The target is the ribonuclease VapC from a Chloroflexota bacterium.

Target sequence: MPLVFLDTNPIIRYLTQDDPGQAARARDLFEQAARGEVTLYVSESVVVEVVNVLSSRVTYHLPRREVVRHLGNIFSLRGFKIPGKQTYRRALELWVNTPSVRDFVDALSVAQAERLKIPTIASFDTDFDRFPTIKRLQP

Starting nanobody (each chain is numbered sequentially): EVQLVESGGGQVETGGSLRLSCQASGSPFRFLRIAWFRQRPGKEREFVATIILAINTITYGSSVKGRFTISRDNAKSTVYLQMNSLKPEDTAVYYCYAYRLNTNSWGQGTQVTVSS

Here is the predicted structure of the unmutated complex.
Amino acid sequence: MPLVFLDTNPIIRYLTQDDPGQAARARDLFEQAARGEVTLYVSESVVVEVVNVLSSRVTYHLPRREVVRHLGNIFSLRGFKIPGKQTYRRALELWVNTPSVRDFVDALSVAQAERLKIPTIASFDTDFDRFPTIKRLQP
Amino acid sequence: EVQLVESGGGQVETGGSLRLSCQASGSPFRFLRIAWFRQRPGKEREFVATIILAINTITYGSSVKGRFTISRDNAKSTVYLQMNSLKPEDTAVYYCYAYRLNTNSWGQGTQVTVSS
């Protein structure tokens, strides 16, 4: 069963339907993965990019709850290999529950620090003060 | 590249209504994400409302929710912004914005002035 790197584009086309030909081909690929005919690898950089493209005001501006739902559905698909999936679920939870934090990567950093049991994040960004599980160290 | 032509701006008294139009051409209309942004005097451009036409998803900025309505007419390739219960703080240049497949376009803007 071949392992294939899944880029951002097929996920976005599948979710937004703004190119119906590419959306249909992405769906066919995902169905192949569900049948065990391929394994689709999803990296951290692709997860971050999908969240940013779906949520940015200049792209799709989906509400955060909708972005979380879409990513949760992707994480549940059979035939997807997504190392660190539980960390991404935690990052999405932090992000949706902390609307004043604009950057998903900040929520992801907090989720990663939690998993690694690192209690402190060095940053000039006061947004990290919003997360009760982490202390900000101003360098 | 998509071209956007706004219309419907003007001057109105507090409590009044205006309807802005954004006509799109140069790309398949049904697959655009169309948004309205505005720039108040001395302020940064801010989000007003958006519609993702392919999946019919609509989102409003908090300052306009309940007063403004975004809608579409596929036959005219046009998105509308119905603005009701207008306030002086709604005075701004309103811009139509389109996004599809990593490509974006801005309209030239239309002035809305709400007098006291």

All structures and binding outcomes here are computed predictions rather than measurements.

Trial 1, Arg33→Pro/Leu101→Trp, has a strongly unfavorable predicted effect on binding. In the starting nanobody, which is the first working design, CDR1 Arg33 hydrogen-bonds to the backbone of target Arg57 and Thr59, while CDR3 Leu101 lies against target Arg13 and Asp19. Proline cannot donate those bonds and tryptophan may be too bulky, but the variant has no reliable modelled complex to show which matters.

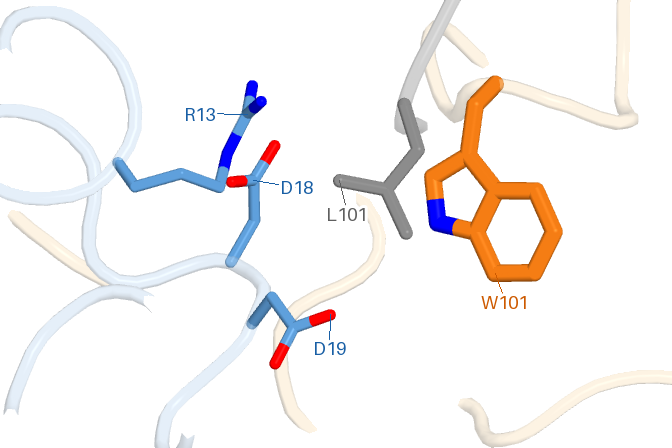
Leu101→Trp overlaid on the earlier pose near target Arg13 and Asp19, with the old side chain gray, the new one orange and target residues blue. Throughout, dashed lines are the polar contacts of just the one model drawn; some don't hold up in repeat predictions, and the text doesn't count them.

In trial 2, Ile52→Asn is predicted to reduce affinity sharply compared with the working design. CDR2 Ile52 rests on target Tyr60 and Leu62, a hydrophobic patch in a loop. The variant cannot be placed with certainty, plausibly because a polar amide gives up water there without finding a hydrogen-bond partner.

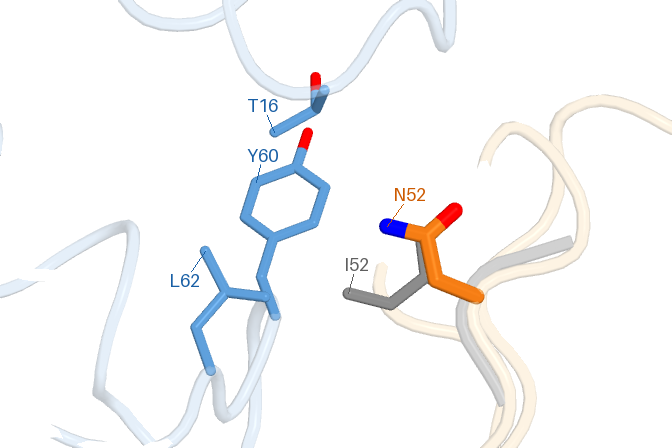
Ile52→Asn overlaid on the earlier pose near target Tyr60 and Leu62.

Trial 3, Arg100→Pro, seems in the model to hurt binding badly. CDR3 Arg100 donates a hydrogen bond to the backbone of target Asp18. Proline removes the donor and restricts the loop's shape, and either change could explain why no dependable complex emerges.

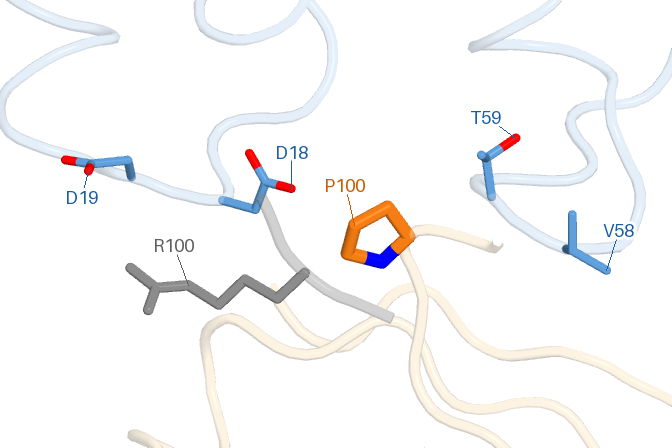
Arg100→Pro overlaid on the earlier pose near target Asp18 and Asp19.

The trial 4 sequence, containing Phe31→Val/Arg33→Glu, is predicted to bind far more loosely. The ring of CDR1 Phe31 covers target Asp18 and Pro20, which valine may be too short to reach. Glutamate would offer a negative charge to backbone carbonyls that accept bonds from Arg33. The binding mode is unresolved, and the swaps cannot be separated.

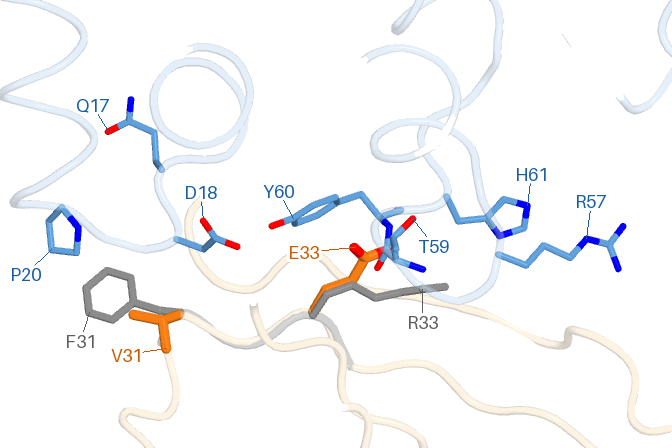
Phe31→Val/Arg33→Glu overlaid on the earlier pose near target Asp18, Pro20, Arg57 and Thr59.

As far as predicted binding goes, Ile52→Asp in trial 5 is highly detrimental. No credible complex replaces the one in which isoleucine meets target Tyr60 and Leu62. Burying a carboxylate is costly, and together with the asparagine result this suggests that the patch needs a nonpolar partner.

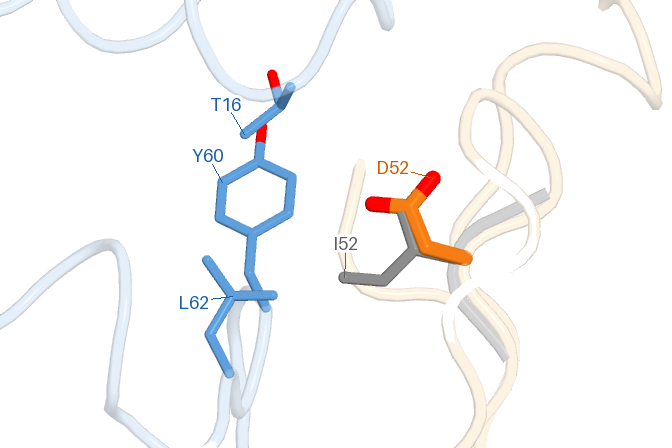
Ile52→Asp overlaid on the earlier pose near target Tyr60 and Leu62.

Trial 6, Arg33→Gln/Ala54→Arg, has a very unfavorable computed effect on binding. Glutamine can donate hydrogen bonds but lacks the reach and charge of Arg33. CDR2 Ala54 sits against target Gln17, where arginine might be crowded. Both explanations are tentative because the variant's position is uncertain.

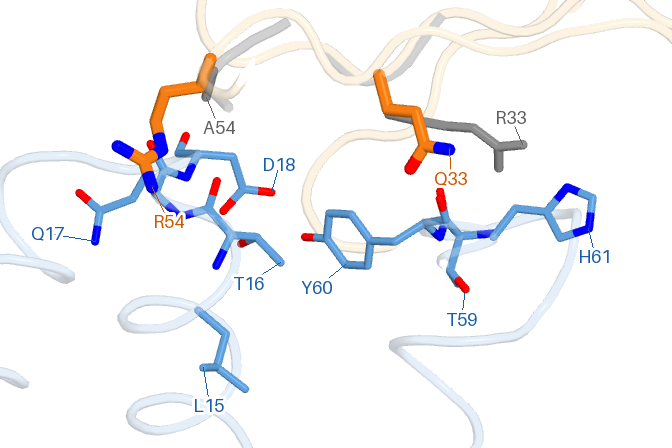
Arg33→Gln/Ala54→Arg overlaid on the earlier pose near target Gln17, Thr59 and Tyr60.

In trial 7, Ala54→Ile/Arg100→Gly is expected to lower affinity greatly relative to the working design. Isoleucine adds branched bulk beside target Gln17, while glycine removes the side chain that bonds to target Asp18 and may loosen CDR3. The model settles on no convincing arrangement, and either swap could be responsible.

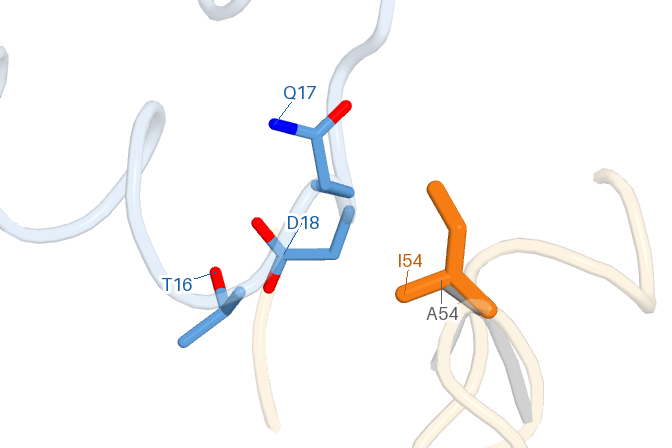
Ala54→Ile overlaid on the earlier pose near target Thr16, Gln17 and Asp18.

Trial 8, Phe31→Tyr/Ile52→Val, appears to help modelled binding, and both swaps enter the working design. Tyrosine keeps the ring contact with target Asp18 and Pro20. Valine stays against target Tyr60 but no longer reaches Leu62, and binder Thr59 gains a hydrogen bond to the backbone of target His61. A smaller, still hydrophobic residue may let CDR2 settle closer, although this trial isolates neither swap.

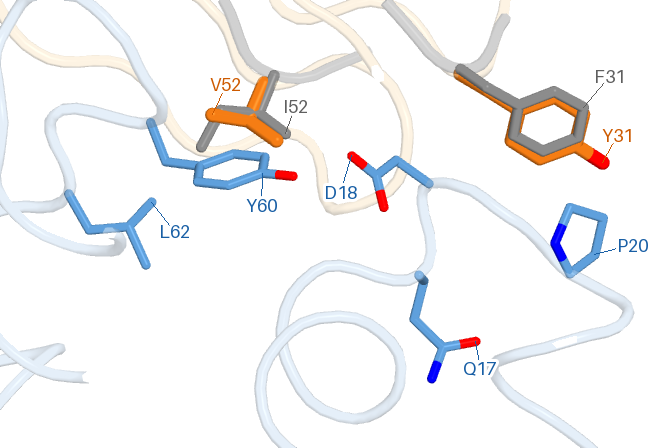
Phe31→Tyr/Ile52→Val beside target Asp18, Pro20, Tyr60 and Leu62.

The trial 9 sequence, carrying Thr59→Asn in the binder's CDR2, is predicted to bind much more tightly and becomes the working design. Asparagine retains the hydrogen bond to the backbone of target His61 and adds contact with target Pro63. Its polar group extends farther than threonine's, which probably lets it satisfy the backbone while covering more of the loop.

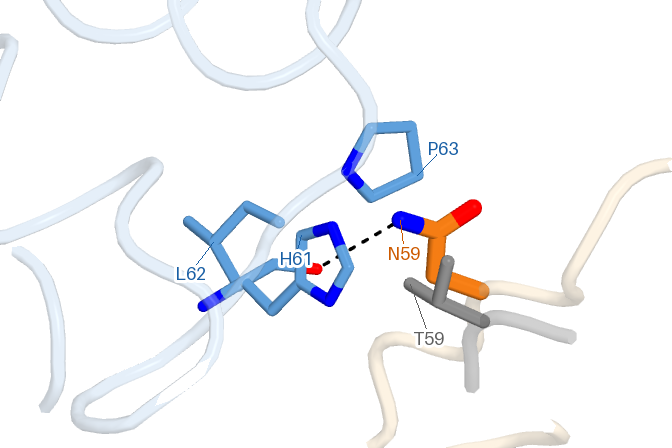
Binder Thr59→Asn beside target His61, Leu62 and Pro63.

For predicted binding, Ile55→Asn/Asn59→Val in trial 10 is severely detrimental. CDR2 Ile55 lies against target Thr16 and Gln17, and asparagine makes that contact polar. Valine's side chain cannot supply the bond that Asn59 makes to target His61. Both losses are plausible causes, but no trustworthy complex is available to distinguish them.

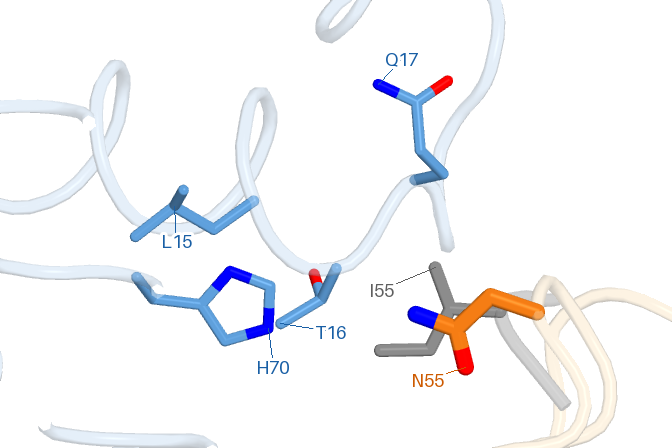
Ile55→Asn overlaid on the earlier pose near target Leu15, Thr16 and Gln17.

Trial 11, Ile55→Leu/Leu101→Asp, has a markedly unfavorable predicted effect on binding. Leucine keeps contact with target Thr16 but trades Gln17 for Leu62. Binder Ala54 also loses Gln17, while binder Thr57 picks up target Pro63. Asp101 forms a salt bridge with target Arg13 but sits close to the like charge of target Asp19. That repulsion, the shifted CDR2 contacts, or both may outweigh the new ion pair.

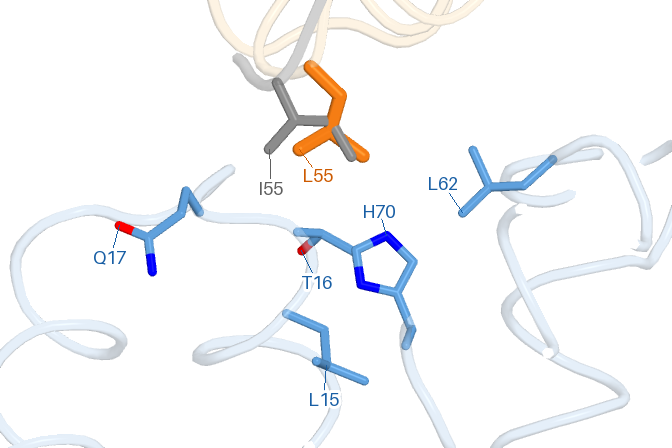
Ile55→Leu beside target Thr16, Gln17 and Leu62.

In trial 12, Tyr31→Phe is predicted to leave affinity about the same as in the working design, which keeps tyrosine. Either ring covers target Asp18 and Pro20, so the hydroxyl seems dispensable. This hints that Val52 drove the gain in trial 8, although the comparison now includes Asn59.

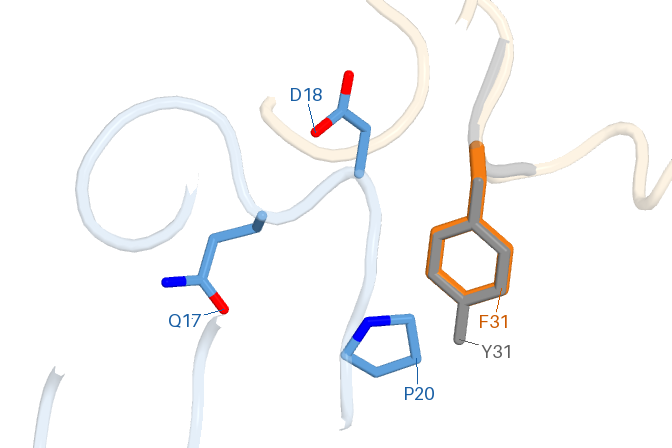
Tyr31→Phe beside target Gln17, Asp18 and Pro20.

Trial 13, Tyr31→Met, looks very damaging to computed binding. Methionine is long and hydrophobic, but it is flexible and has no flat face to lay over target Asp18 and Pro20. The lack of a well-defined complex suggests that hydrophobicity alone is insufficient here.

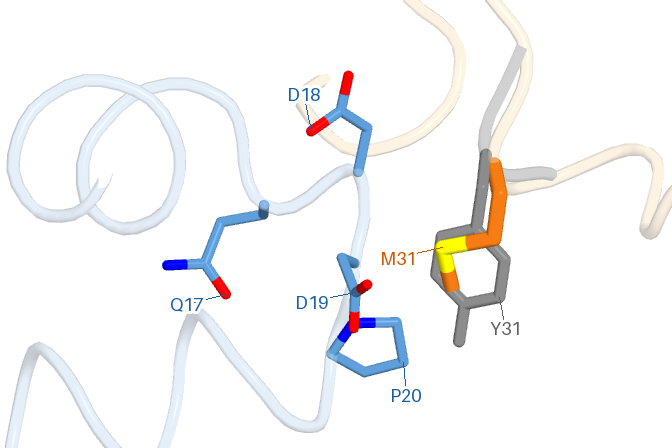
Tyr31→Met overlaid on the earlier pose near target Asp18 and Pro20.

The trial 14 sequence, containing Tyr31→Thr, is expected to bind far more weakly. Threonine offers a hydroxyl but is probably too short to span target Asp18 and Pro20 as the ring does. Its contacts cannot be reliably assigned.

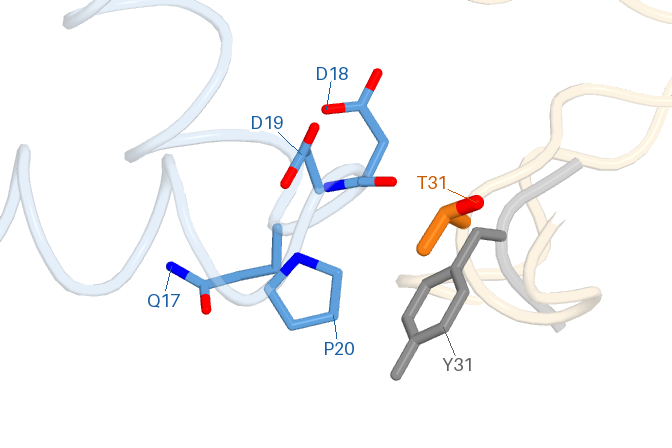
Tyr31→Thr with target Gln17, Asp18, Asp19 and Pro20.

Where modelled binding is concerned, Tyr31→Leu in trial 15 is strongly detrimental. Leucine supplies nonpolar bulk, yet its placement on the target is again doubtful. Aromatic rings often stack well on proline, which may be why only phenylalanine and tyrosine are tolerated opposite target Pro20 among the residues tried.

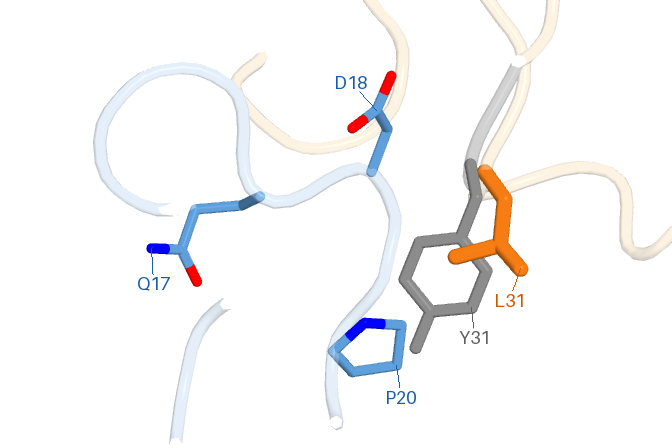
Tyr31→Leu overlaid on the earlier pose near target Asp18 and Pro20.

Trial 16, Ala54→Gly, has an unfavorable predicted effect on binding. Alanine's methyl group meets target Gln17, whereas glycine only grazes target Thr16. The lost contact, perhaps with added flexibility in CDR2, is the likely cost.

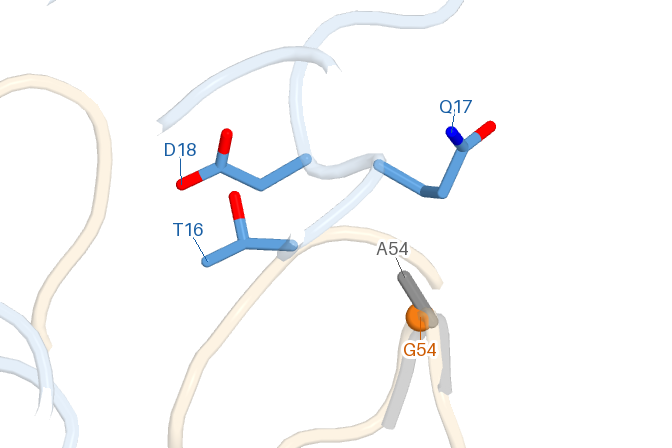
Ala54→Gly beside target Thr16, Gln17 and Asp18.

The best design overall is that of trial 9, carrying Phe31→Tyr/Ile52→Val/Thr59→Asn. It is predicted to bind far better than the starting nanobody, with a confidently modelled interface in which Val52 touches both target Tyr60 and Leu62.

Final sequence: EVQLVESGGGQVETGGSLRLSCQASGSPFRYLRIAWFRQRPGKEREFVATIVLAINTINYGSSVKGRFTISRDNAKSTVYLQMNSLKPEDTAVYYCYAYRLNTNSWGQGTQVTVSS

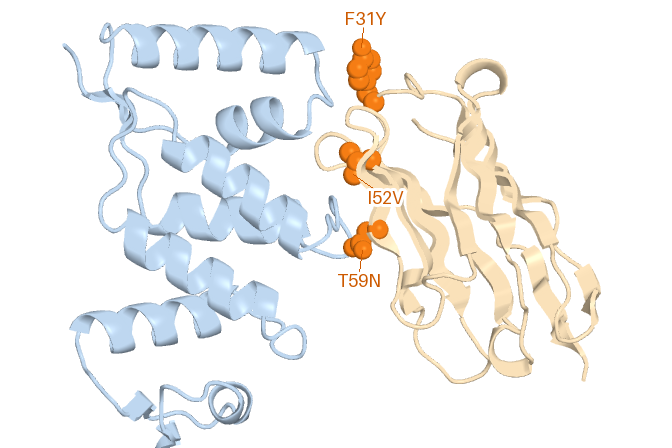
The final complex, with the target pale blue, the binder pale orange and side chains that differ from the start as orange spheres.

The predictions favor a binder that grips two stretches of VapC. Along the target loop from Arg57 to Pro63, they favor a compact hydrophobic residue at binder position 52 and hydrogen-bond donors to the backbone, notably Asn59 and Arg33. Binder Phe37, Arg45, Phe47, Thr57, Tyr97 and Tyr99 also contact this loop but were never varied. Along target Arg13 to Pro20, they favor an aromatic ring at binder position 31, alanine at 54 and Arg100 bonded to the Asp18 backbone.

The predictions disfavor polar or acidic residues at 52, nonaromatic residues at 31, glycine at 54 and proline at 100. Keeping Arg33, Ile55 and Leu101 and avoiding bulk at 54 also look prudent, though the evidence comes only from paired swaps. An acidic residue at 101 deserves caution, since pairing with target Arg13 also brings it near Asp19.